Mutating a minibinder against XisI

The target is the XisI protein from Cyanophyceae: MDKLDCYRQYLEKLLIKYSEVAPNSGEIEVQAIIDRERDRYLIMDVGWQGNRRIHSCTMHFDLKDGKIWIQENATEAEPGRELVEMGVAREDIILGFQIPYVRAYTDFGVA

The starting design is a helical minibinder of 75 residues: HVDERAVRRSFSRYSNELYRRVSQDVFVRALEAAYRYKDDPAALEAAAEELGLSPEDAELFFGIAELIRIIEAAQ

Here is the predicted structure of the unmutated complex.
Amino acid sequence: MDKLDCYRQYLEKLLIKYSEVAPNSGEIEVQAIIDRERDRYLIMDVGWQGNRRIHSCTMHFDLKDGKIWIQENATEAEPGRELVEMGVAREDIILGFQIPYVRAYTDFGVA
Amino acid sequence: HVDERAVRRSFSRYSNELYRRVSQDVFVRALEAAYRYKDDPAALEAAAEELGLSPEDAELFFGIAELIRIIEAAQ
Repeated sequence: MDKLDCYRQYLEKLLIKYSEVAPNSGEIEVQAIIDRERDRYLIMDVGWQGNRRIHSCTMHFDLKDGKIWIQENATEAEPGRELVEMGVAREDIILGFQIPYVRAYTDFGVA
Repeated sequence: HVDERAVRRSFSRYSNELYRRVSQDVFVRALEAAYRYKDDPAALEAAAEELGLSPEDAELFFGIAELIRIIEAAQ
């Protein structure tokens, strides 16, 4: 199994884990969106809390140019570290929501 | 002896938490100020006040500046 197929498997496992940790609550659905063909991996909260519309991305990963881009993390979780523990090289993880020059100070890659 | 991996993890945790707590505009400006003024405590305090950071957000901001300074000194 090549490296990118492994990365896809890790991302899918991560999404399933986090969609199960934040279970559906009444009128709010937690959606794990897995597009292996285009390598887009998202978790969305969708619904209503009373009269308040809930439509937000809590996690977003892209696999592009051989690297895992963490495009959004609105949680206290550390998905980059979990990916390293699964077998992803640190230099292959990019904190996409971080300012490009700031990435040089993180414990991950710079792109 | 500086444990660079641990320091970089702390930087990631502090900057990610600030990202979640403030607007994108404040986040960008805070990171620029932390980078620019990491060696100037008075300028950092002035920047935190100008940015309107809560005490908790200011602690993250000061920590980010300190961690940048430590990382750069280790290189």

The site combines the target's E72 and L95, on strands, with loops at A74 to E78, F97 to I99 and T106 to F108, and helical residues including R81, R90, Y101, V102 and Y105. The binder lays its first helix across this surface, while its second and fourth helices approach the target's I99, Y101 and Y105. All structures and binding outcomes here come from computational prediction, not measurement. Each trial mutates the incumbent, the best design so far, and is compared with it.

Trial 1 changes R to K at position 8 and F to H at position 11, in the first helix. Predicted affinity is much lower. The binder's R8 hydrogen bonds to the backbone of the target's A104 and T106, whereas lysine keeps only the A104 bond. Histidine bonds to the target's Y105 backbone but gives up phenylalanine's packing against V102 and T106. Either a smaller bonding group or a more polar ring could be responsible.

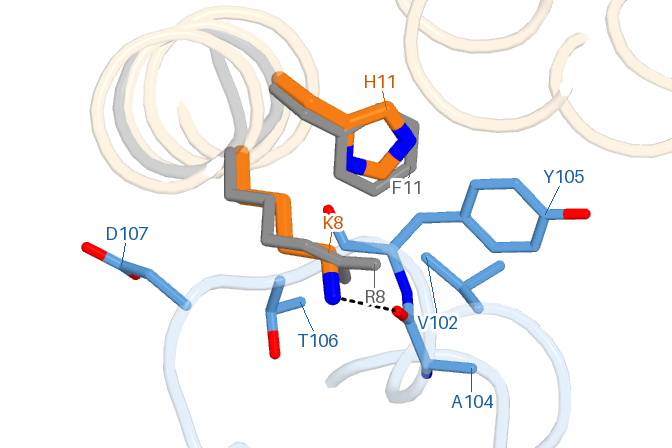
R to K at position 8 and F to H at position 11 near the target's V102 and A104 to D107, with old side chains gray, new ones orange and target residues blue. In every panel, a dashed line is a polar contact in that particular model; the description keeps to bonds found in a majority of the models.

Trial 2 changes Y to P at position 35, in the second helix, and predicted affinity is about the same. Tyrosine rests against the target's Y101 and Y105, while proline only grazes Y105. That aromatic packing appears dispensable, and the starting design remains the incumbent.

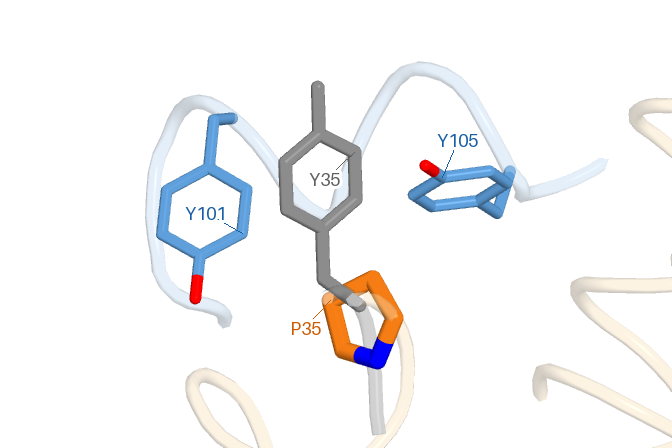
Y to P at position 35, with the target's Y101 and Y105.

Trial 3 pairs N to S at position 16 with R to I at position 20, giving far lower predicted affinity. In the first helix, N16 bonds to the target's Q98 and lies against F97, and R20 runs along A74 to E76, bonding to the T75 backbone. Neither replacement holds a steady contact, and the binder shifts. Serine is probably too short, and isoleucine's side chain cannot hydrogen bond.

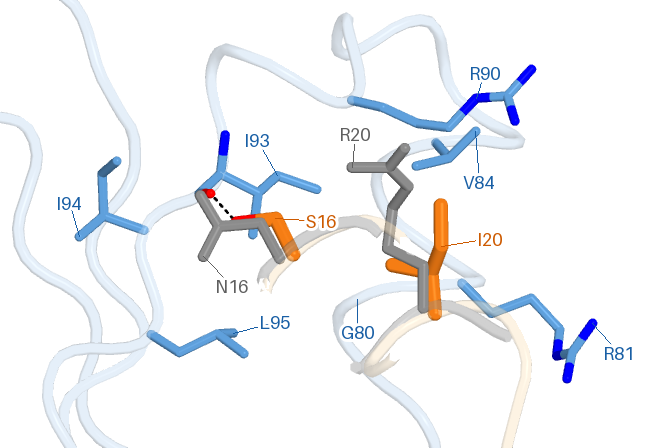
N to S at position 16 and R to I at position 20, with the old binder laid onto the new pose near the target's R81, R90 and L95.

Trial 4, R to T at position 5, leaves predicted affinity essentially unchanged. This arginine, early in the first helix, lies against the target's like-charged R90, whereas threonine merely brushes D107. Lost packing and relieved repulsion may cancel.

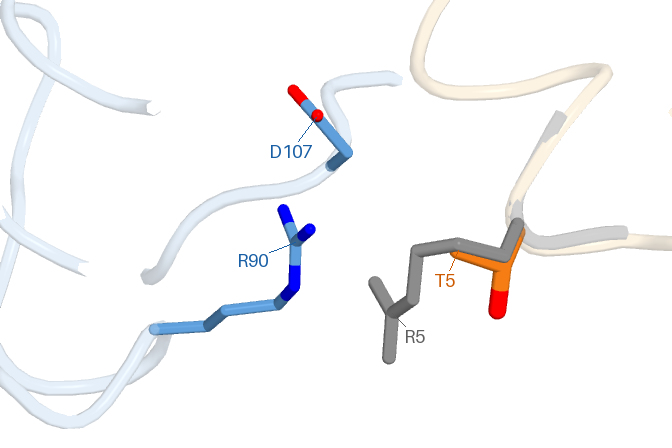
R to T at position 5, with the target's R90 and D107.

Trial 5 changes N to Q at position 16 and Y to H at position 35. Predicted affinity is higher. Glutamine, one carbon longer, trades the bond to the target's Q98 for bonds to N73 and the backbone of T75 and A77. Histidine keeps the packing on the target's Y101 and Y105 and adds a hydrogen bond to Y105. The binder's R20 also gains a salt bridge to the target's E76. Better polar pairing plausibly explains the gain, though neither mutation can claim it alone. Both are carried forward in the new incumbent.

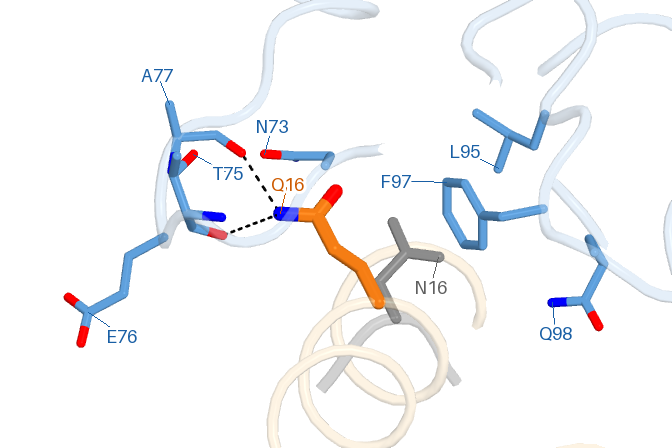
N to Q at position 16, with the target's N73, T75, A77, F97 and Q98.

Trial 6 changes I to W at position 71, in the fourth helix, and lowers predicted affinity. Both side chains pack against the target's Y105, so the bulkier ring finds no new partner. The binder's S12 loses a bond to the target's D107 while R8 gains one to the F108 backbone. These contacts do not clearly explain the drop.

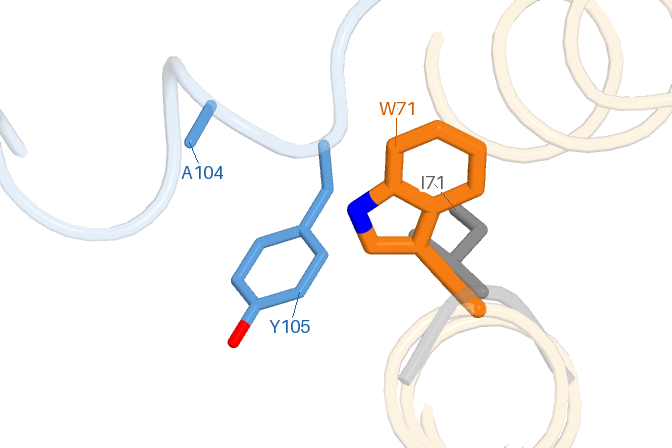
I to W at position 71, with the target's A104 and Y105.

Trial 7 changes S to D at position 12, in the first helix, and predicted affinity is higher. Serine bonds to both the side chain and backbone of the target's D107. Aspartate keeps the backbone bond and packs against T106 and F108, while the binder's R5 gains a salt bridge to D107. A carboxylate accepts hydrogen bonds well, and the closer fit seems to outweigh any repulsion between the acids. This variant becomes the incumbent.

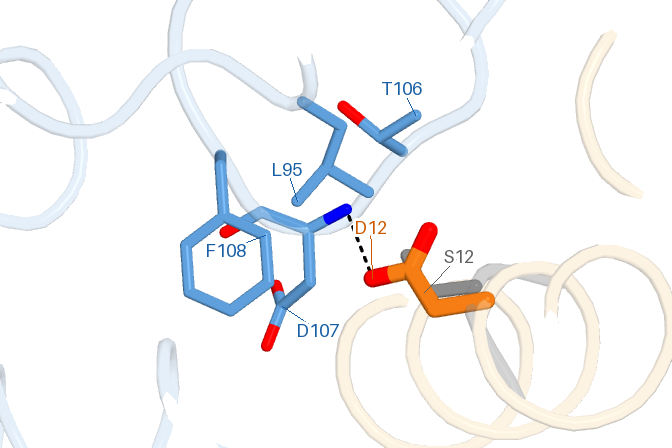
S to D at position 12, with the target's L95 and T106 to F108.

Trial 8 combines R to K at position 8 with E to L at position 32. The result is lower predicted affinity. Leucine, in the second helix, packs against the target's I99, which glutamate hardly reaches. Lysine again lacks the bond to the target's T106 backbone. The repeat suggests that arginine's branched tip matters here, although this mutation is never tested alone.

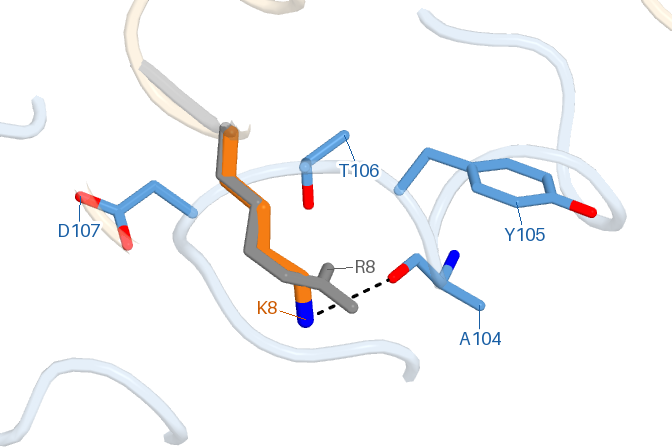
R to K at position 8, with the target's A104 to D107.

Trial 9 changes R to H at position 5, with no appreciable effect on predicted affinity. Histidine still touches the target's R90, without the charge conflict, and replaces the D107 salt bridge with a hydrogen bond. The exchange looks even, and the incumbent keeps arginine.

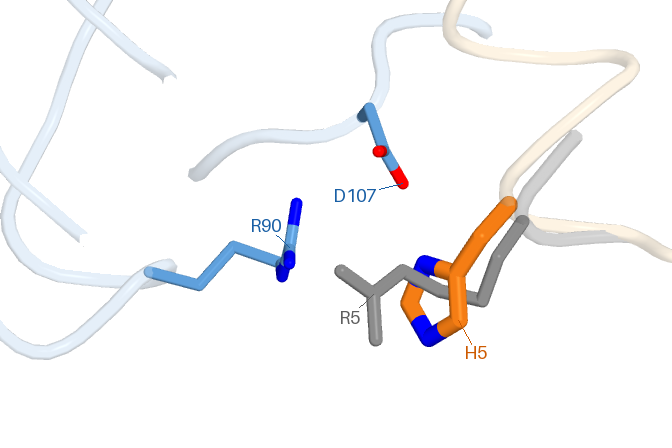
R to H at position 5, with the target's R90 and D107.

Trial 10 changes E to R at position 45, and predicted affinity holds steady. Neither residue at this third-helix position stays in contact with the target, which probably explains why reversing the charge matters so little.

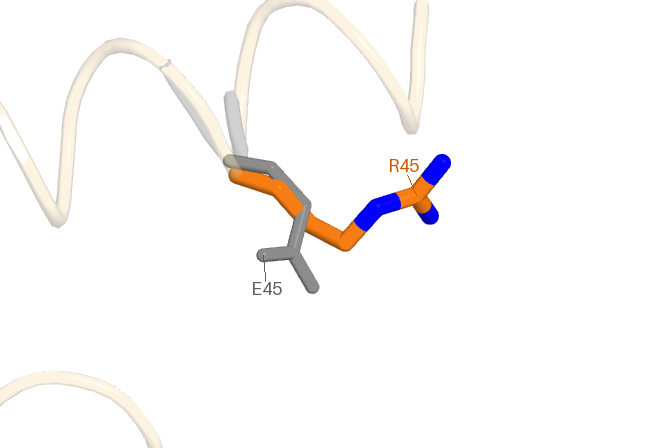
E to R at position 45, with no target residue close enough to draw.

Trial 11, E to D at position 66, keeps predicted affinity level. This fourth-helix acid has no stable partner on the target before or after shortening.

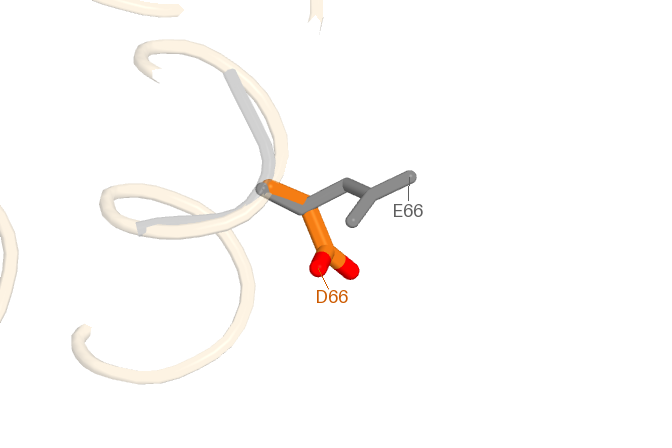
E to D at position 66, with no target residue near enough to show.

Trial 12 changes F to G at position 11. Predicted affinity is far lower, and the binder can no longer be placed reliably. Phenylalanine covers the target's V102, Y105 and T106, while glycine has no side chain and tends to destabilize helices. Together with trial 1, this suggests that the large nonpolar ring is an anchor.

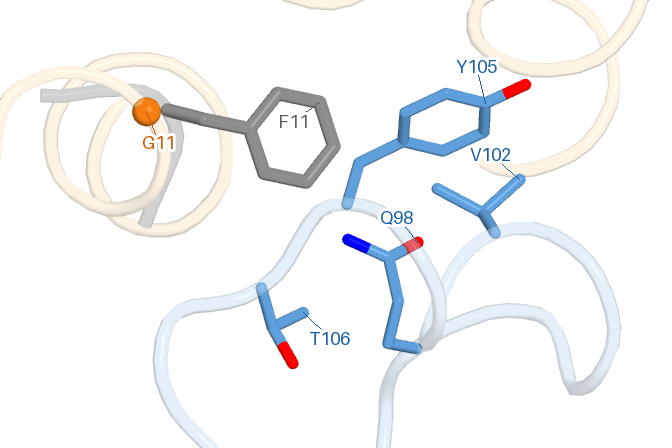
F to G at position 11, with the variant laid onto the earlier pose beside the target's Q98, V102, Y105 and T106.

Trial 13 makes R to D at position 5 and Y to S at position 19, and predicted affinity is much lower. The binding position becomes too uncertain to read new contacts. The binder's Y19, in the first helix, normally bonds to the target's E72 and packs against F97, a reach serine cannot match. Earlier tolerance at position 5 casts suspicion on the lost tyrosine, but an acid near the target's D107 could also hurt.

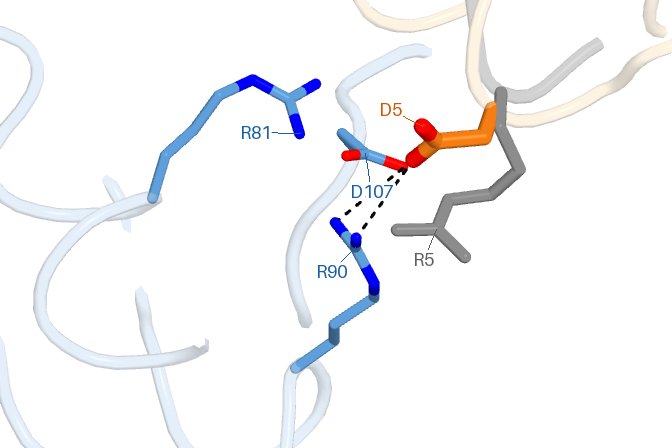
R to D at position 5, with the target's R81, R90 and D107.

Trial 14 changes R to E at position 5 and I to D at position 68. Here predicted affinity is sharply lower. Glutamate forms salt bridges with the target's R81 and R90 but sits near the like-charged D107. In the fourth helix, aspartate replaces isoleucine against the target's Y105, and the binder's H35 loses its bond to that tyrosine. Pressing a charge against an aromatic ring may cost more than the salt bridges return.

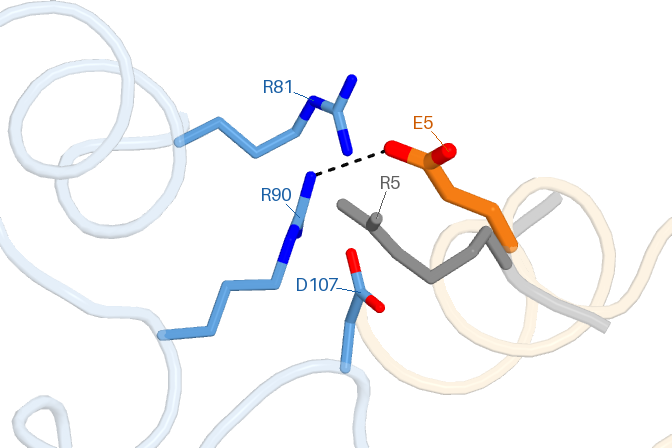
R to E at position 5, with the target's R81, R90 and D107.

Trial 15 pairs L to R at position 31 with I to V at position 71, for a much lower predicted affinity. In the second helix, arginine keeps leucine's contact with the target's I99, reaches V102 and bonds to Q98. Valine still touches the target's Y105. The added contacts do not explain the loss, though burying a charge in this nonpolar patch is a plausible cause.

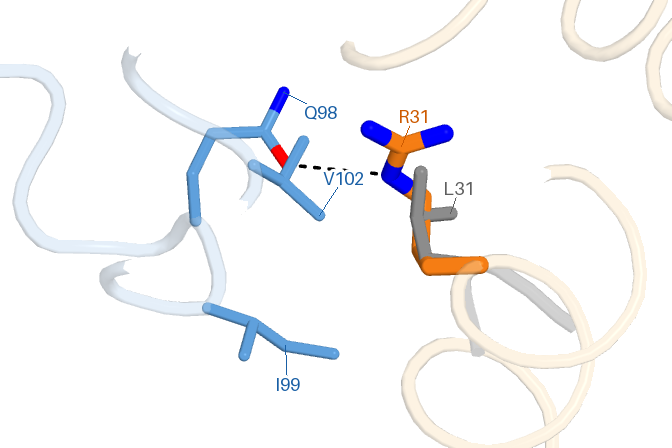
L to R at position 31, with the target's Q98, I99 and V102.

Trial 16 changes R to H at position 9 and R to K at position 13, in the first helix. Predicted affinity barely moves. Histidine swaps a salt bridge to the target's E78 and repulsion from R81 for hydrogen bonds to both, while lysine preserves position 13's salt bridge to E78. The incumbent stays.

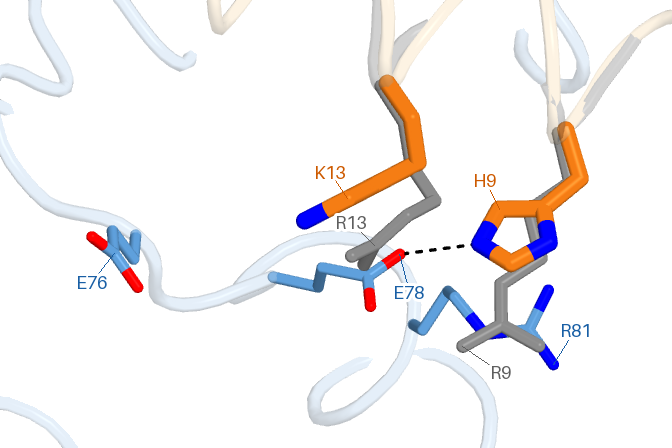
R to H at position 9 and R to K at position 13, with the target's E76, E78 and R81.

The best design comes from trial 7 and carries D12, Q16 and H35. Its interface is confidently modelled, and its predicted affinity is far higher than the starting design's.

Its sequence is: HVDERAVRRSFDRYSQELYRRVSQDVFVRALEAAHRYKDDPAALEAAAEELGLSPEDAELFFGIAELIRIIEAAQ

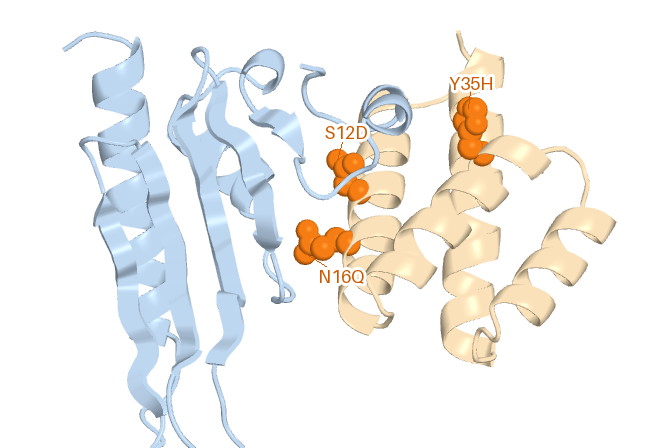
The final complex, with the target pale blue, the binder pale orange and side chains that differ from the start as orange spheres.

For this target, the predictions favor a large nonpolar ring at binder position 11 and polar side chains that reach the target's loop backbones, most clearly aspartate at 12. Evidence from paired mutations also supports arginine at 8 and 20, glutamine at 16, tyrosine at 19 and histidine at 35. Binder positions 31, 68 and 71 appear best left as leucine or isoleucine, facing the target's I99 and Y105, while 5, 9, 13, 45 and 66 tolerate some change. The predictions argue against shrinking side chains at 11, 16 and 19, placing charges at 31 or 68, or adding tryptophan's bulk at 71.